# Mutating a nanobody against a Uma2 family endonuclease

The target is a Uma2 family endonuclease from Hymenobacter.

Target sequence: MSDSNAGFTLANGAVRSPDASWVSAGRWNALTAAQQDKFAQVCPEFVVEMRSKTDSLRVLPEKMKEYRQNGALLGWLLSCDDERAYIFRAGQEGYETLEGFNRELAGEAVLPGLRVDLRKLR

Starting nanobody: QVQLQESGGGLVQAGGSLRLSCAVSGSSGSLLTADWYRQAPGKQRELVASLLINGRSAYADSVKGRFTITRDNAKNTVYLQMNSLKPEDTAVYYCHAVFLHVSGRLSFGSYWGQGTQVTVSS

Predicted structure:
């Protein structure tokens, strides 16, 4: 289950609204109806944040690490103005930096077979 | 806009078979997951079968070995083959799909069909 600009209550108590998110049927259906309501009490497995030109590169990576610490398996921080992508993966402390949007990003184990052409974000 | 239309429901005797179809139209995105849910009168909607973009499937224990979810990419249609039907399979069956849309931004859309009645007589 997913929705653009959906809000979530993370295990650490933070309420976050990623620019795009994907919650598996498994995580979603493990919630009660009350927990699904309003700001669902779940962390999405997959999270995307789109950086604007004025956003701090310091603040947004910490937000992505927070998602990972609270259960996200894969996170993309996309800086379309300078065509950089930052890939955050569960089980890693850092992140991968990719330069240039003449490429595809993969959904990896979270969304196997998903490939997104970054040229469509230009 | 994405639309899902179920068909193939009806009345069938116990031990019989039905194939449900979920025709997908209006899509400009990538289908990430397709699911079948069912809801019997007075009961909560429950997940029956799920199919990921890579073809991996999962089933509720109550239908394992009897139901098979498949997709025909050329016809943009998802199927649920239901064999060895039992009266307890009587329910409205709903198709559900999650799409990834890319149009300057990334977003996920969740879509439901209107449902098709399956009635299994003893």
């Amino acid at each position: 289950m997913s929705d653009s600009n959906a809000g979530f209550t993370l295990a650490n108590g933070a309420v976050r609204s990623p620019d795009a998110s994907w919650v598996s049927a498994g995580r979603w259906n493990a919630l009660t109806a009350a927990q699904q309501d309003k700001f669902a009490q779940v962390c999405p497995e997959f999270v995307v944040e789109m950086r604007s030109k004025t956003d701090s590169l310091r603040v947004l990576p910490e937000k992505m690490k927070e998602y990972r610490q609270n259960g996200a398996l894969l996170g993309w921080l996309l800086s379309c103005d300078d065509e950089r992508a930052y890939i955050f993966r569960a089980g890693q402390e850092g992140y991968e930096t990719l330069e240039g949007f003449n490429r595809e990003l993969a959904g990896e184990a979270v969304l196997p077979g998903l490939r997104v052409d970054l040229r469509k974000l230009r | 806009q994405v639309q899902l239309q179920e068909s193939g429901g009806g009345l069938v005797q116990a031990g019989g078979s039905l194939r449900l179809s979920c025709a997908v139209s209006g899509s400009s995105g990538s289908l990430l997951t397709a699911d079948w849910y069912r809801q019997a009168p007075g009961k909560q909607r429950e997940l029956v079968a799920s199919l990921l973009i890579n073809g991996r499937s999962a089933y509720a224990d109550s239908v394992k070995g009897r139901f098979t979810i498949t997709r025909d990419n050329a016809k943009n249609t998802v199927y649920l083959q239901m064999n060895s039907l039992k009266p307890e399979d009587t329910a409205v069956y709903y198709c559900h799909a999650v799409f990834l849309h890319v149009s300057g931004r990334l977003s996920f859309g969740s879509y439901w069909g209107q449902g098709t009645q399956v009635t299994v007589s003893s």

Residues are numbered sequentially along each chain, not by an antibody scheme. Every structure and binding effect here is computed rather than measured.

The starting design sits mainly on its CDR3, where L100, V102, L106 and F108 cover a largely hydrophobic target surface that includes W22, F46, W76, L114 and L121. In CDR2, I53 and N54 meet the target's P112–G113 loop. The binder's H96 and W112 flank target M1, and framework Y37 hydrogen-bonds to target N29. Each candidate is made from, and compared with, the best so far, called the working design.

## G104L

What does G104L do to affinity for the target?

Prediction: It lowers it. This CDR3 glycine only grazes target M50, K120 and L121, and with leucine the binder has no reliable placement. The loop may accommodate leucine poorly.

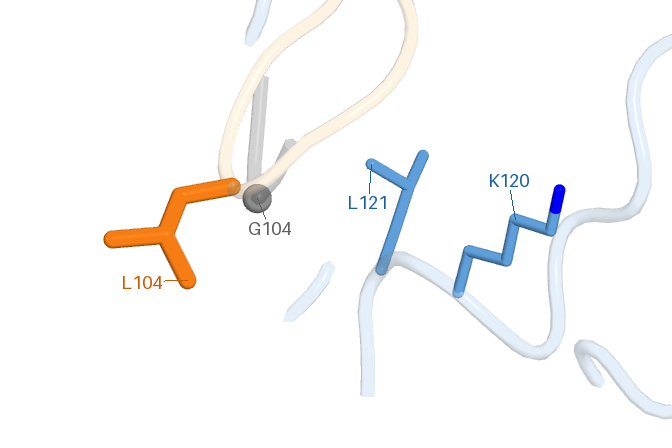
G104L near target K120 and L121, with the old side chain gray, the new one orange and target residues blue. Here and below, any dashes link polar atoms that lie close in one sampled model; the discussion ignores those that don't recur across predictions.

## V102Q

Would a V102Q variant lose grip on the target?

Prediction: Yes, its grip would loosen. Valine in CDR3 rests against target K120 and L121, while the glutamine variant finds no dependable pose. A polar amide probably suits this greasy contact less well.

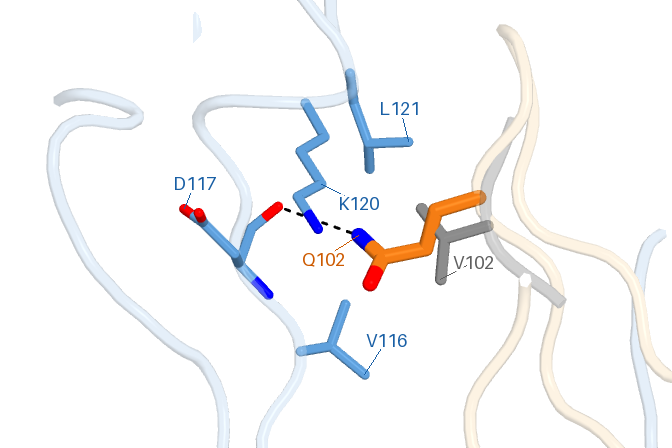
V102Q with target V116, D117, K120 and L121.

## L32W/I53Y

How does L32W/I53Y compare with the working design?

Prediction: It probably underperforms. L32 in CDR1 brushes target W22, L111 and L114, and I53 lies against target G113. With two aromatics there, the binder's position becomes uncertain. Crowding is plausible, but this candidate cannot separate the mutations.

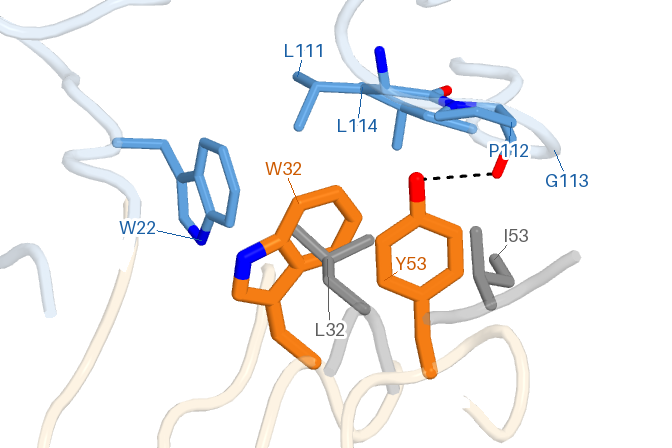
L32W/I53Y with target W22 and L111 through L114.

## F108R

Is F108R neutral for binding?

Prediction: No, it is detrimental. The CDR3 phenylalanine covers target A20, S21, W22 and F46, whereas arginine yields no trustworthy arrangement. Burying a charge on this mostly nonpolar patch is probably costly.

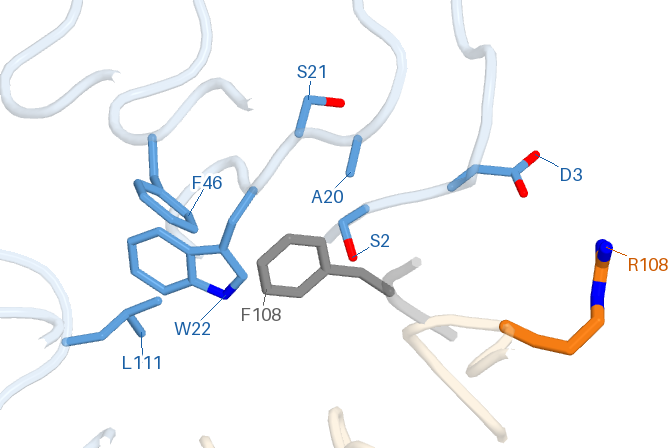
F108R laid onto the earlier design's pose, near target A20, S21, W22 and F46.

## H96V

What happens to affinity with H96V?

Prediction: It falls. Histidine at the base of CDR3 leans on target M1, and the valine variant cannot be placed with confidence. The shorter side chain may miss the methionine or support the loop differently.

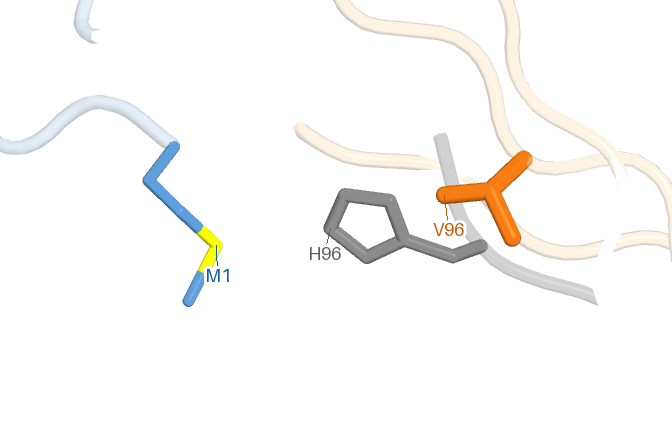
H96V beside target M1.

## I53W

Would I53W weaken the binder's hold?

Prediction: Yes, it would. Tryptophan replaces the isoleucine against target G113, and no clear binding mode emerges. An indole may be too bulky for this loop.

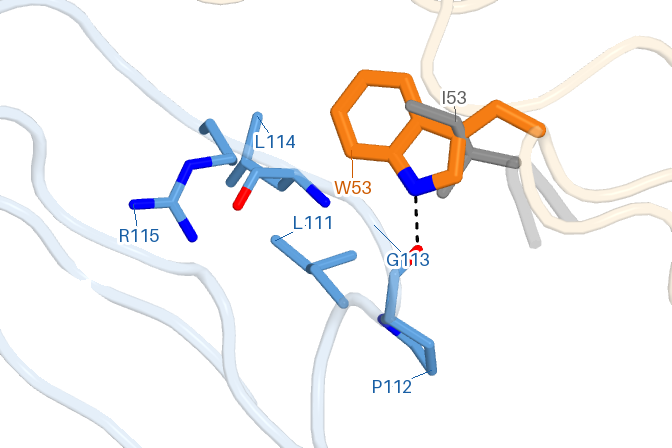
I53W with target L111 through R115.

## I53K/N54G

How does I53K/N54G fare against the working design?

Prediction: It probably does worse. These CDR2 residues originally touch target G113 and P112, and the variant's pose is unresolved. Added charge, the lost side chain or a floppier loop could each contribute.

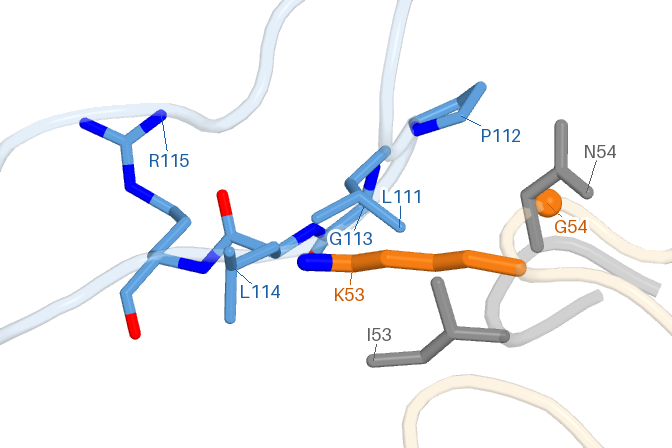
I53K/N54G laid onto the earlier design's pose, beside target L111 through R115.

## L32W

Is L32W on its own a neutral change?

Prediction: No, it harms binding. Leucine's light contact with target W22, L111 and L114 gives way to an uncertain pose, even with binder I53 intact. A light contact evidently need not mean room for a large ring.

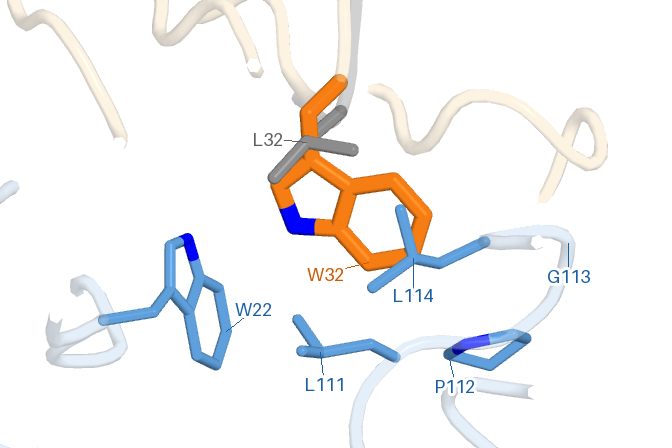
L32W with target W22, L111 and L114.

## L106I

What does L106I do to affinity?

Prediction: It raises it. In CDR3, leucine contacts target V48, W76 and V116, while isoleucine keeps W76 and reaches L121. Size and hydrophobicity are essentially unchanged, so the shifted branch probably fits this pocket better. L106I enters the working design.

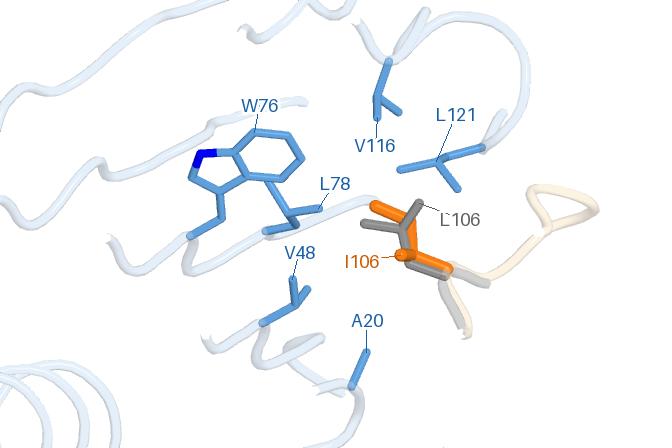
L106I among target V48, W76, V116 and L121.

## G104I/F108V

Would G104I/F108V loosen the binder's grip?

Prediction: No, its grip would tighten greatly. In the working design, G104 shares a backbone hydrogen bond with target K120. Isoleucine gives that up and only skims target M50 and L121. Valine at 108 drops the ring's contacts with target S2, A20, W22 and F46, keeps S21, and hydrogen-bonds through its backbone to target S4.

Elsewhere, binder L32 settles against target W22, binder T33 hydrogen-bonds to that tryptophan, and binder L100 moves from target L114 to V116. Removing the ring may let the interface reseat, but neither mutation is tested alone, so they share the credit. Both are carried forward.

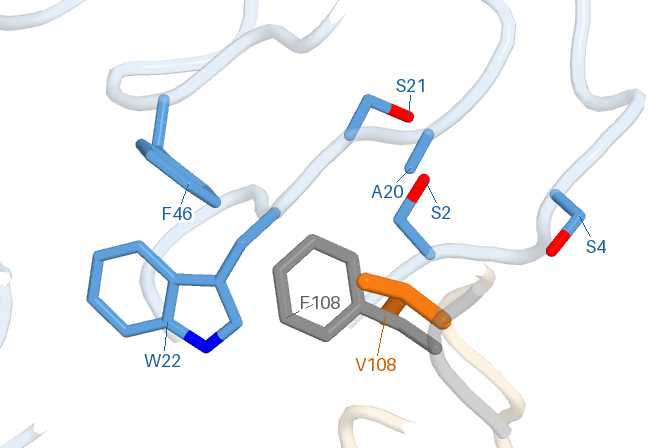
F108V with target S2, S4, A20, S21, W22 and F46.

## G109D

How does G109D measure up to the working design?

Prediction: It probably outperforms it. The CDR3 glycine scarcely meets target S2 and D3. Aspartate hydrogen-bonds to both the backbone and side chain of target S4, and binder V108 gains contact with target A20. These gains apparently outweigh the like charge of nearby target D3. G109D is kept.

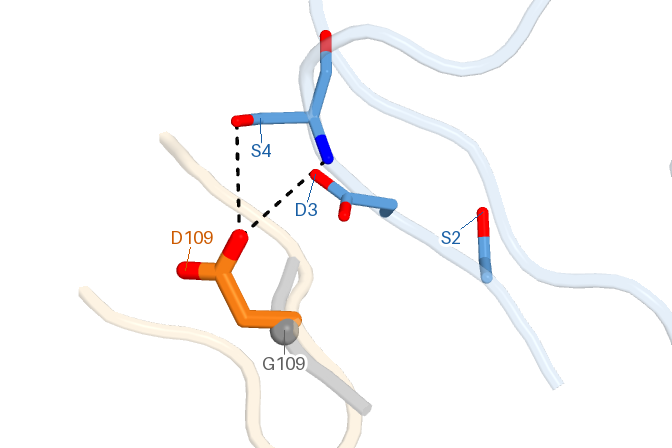
G109D with target S2, D3 and S4.

## S110Y

Is S110Y neutral as far as binding goes?

Prediction: Yes, roughly neutral. This CDR3 serine hydrogen-bonds to the backbone of target S2. Tyrosine instead lies against target M1 and S2, bonding to S2 and the backbones of S21 and V23. Packing around target W22 grows, but binder T33 loses its bond to W22 and binder D109 its bond to the S4 backbone. Gains and losses seem to cancel, and the working design keeps serine.

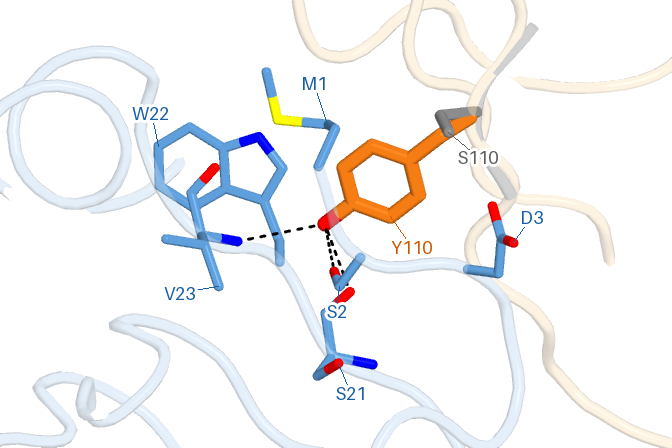
S110Y with target M1, S2, D3, S21, W22 and V23.

## L100A/I104L

What is the effect of L100A/I104L on affinity?

Prediction: It drops sharply. Binder L100 presses on target V116, whereas alanine merely grazes L114. Leucine at 104 retains only a faint touch on target L121, losing M50. Binder I106 picks up V116 without rescuing the candidate. Lost bulk at 100 is a plausible cause, but leucine at 104 also fared poorly earlier, so neither takes sole blame.

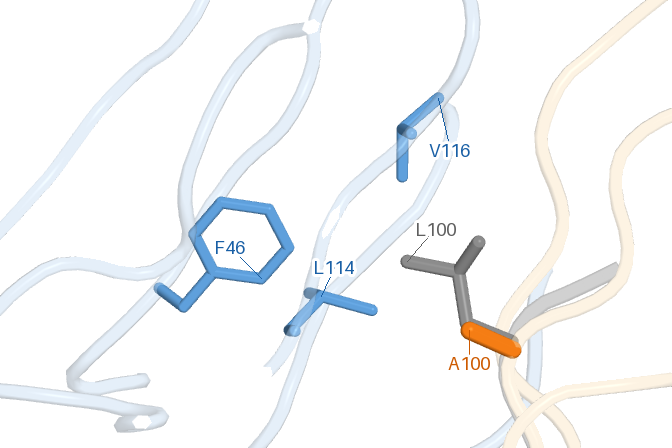
L100A with target F46, L114 and V116.

## S50G

Would an S50G variant lose grip?

Prediction: Yes, its grip would loosen greatly. This CDR2 serine only brushes target A25, and glycine makes no lasting contact, which hardly explains so large an effect. Binder T33 trades its hydrogen bond to target W22 for packing, binder L47 leaves target N29, and binder L52 replaces I53 on target P112. The serine may hold its neighbors in position.

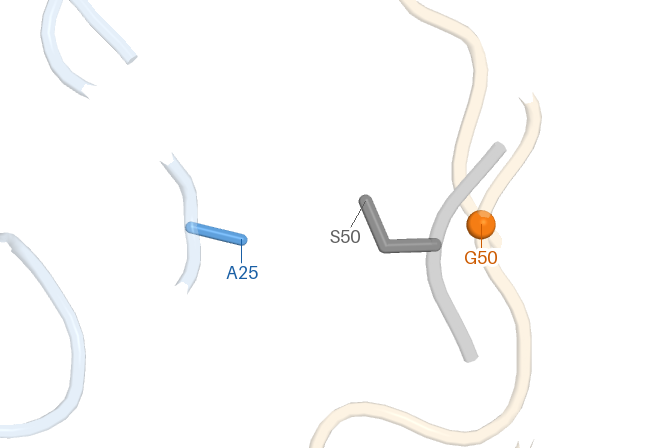
S50G near target A25.

## L32A

How does L32A compare with the working design?

Prediction: It probably underperforms by a wide margin. Binder L32 now nestles against target W22, L111 and L114, and with alanine no convincing pose remains. Together with L32W, this suggests the site needs a medium-sized hydrophobic side chain.

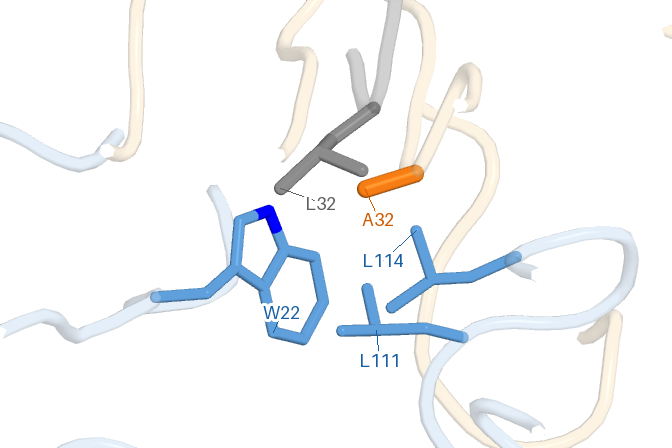
L32A with target W22, L111 and L114.

## I106T

Is I106T a neutral change?

Prediction: No, it is strongly detrimental. In the working design, I106 contacts target V48, W76 and L121, while the threonine variant has no dependable placement. Threonine keeps the branching but is smaller and polar, probably a poor match for this oily pocket.

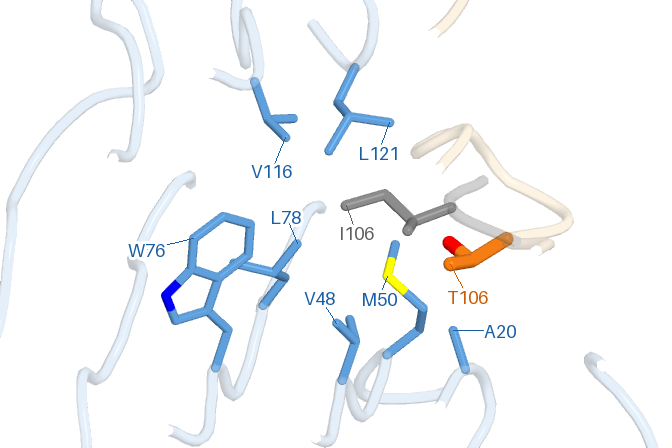
I106T among target V48, W76, V116 and L121.

## The resulting design

The best design carries G104I/L106I/F108V/G109D. It is predicted to bind far better than the start, with a confidently modelled interface.

Final sequence: QVQLQESGGGLVQAGGSLRLSCAVSGSSGSLLTADWYRQAPGKQRELVASLLINGRSAYADSVKGRFTITRDNAKNTVYLQMNSLKPEDTAVYYCHAVFLHVSIRISVDSYWGQGTQVTVSS

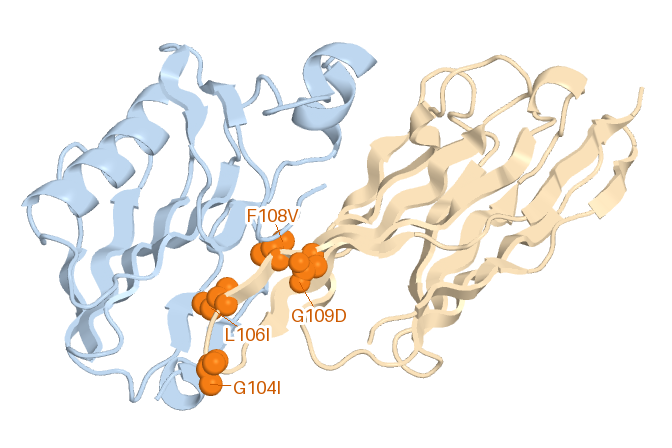
The final complex, with the target pale blue, the binder pale orange and side chains that differ from the start as orange spheres.

## What this target wants

The predictions favor medium-sized aliphatic side chains on the target's hydrophobic face: binder L32 against W22, L111 and L114, I53 on the P112 loop, L100 on V116, V102 on K120 and L121, and I106 against V48, W76 and L121. Isoleucine at 104 and valine at 108 are supported as a pair.

Polar contacts border that core. Binder residues 108 to 110 hydrogen-bond to target S2 and S4, with aspartate preferred to glycine at 109 and either serine or tyrosine tolerated at 110. In the final model, binder T33 and Y37 bond to target W22 and N29, and binder R105 forms a salt bridge with target D19, though these three positions are never varied.

The predictions also favor keeping binder S50 and H96. They argue against tryptophan at 32 or 53, alanine at 32, leucine at 104, and polar or charged replacements such as glutamine at 102, threonine at 106 and arginine at 108.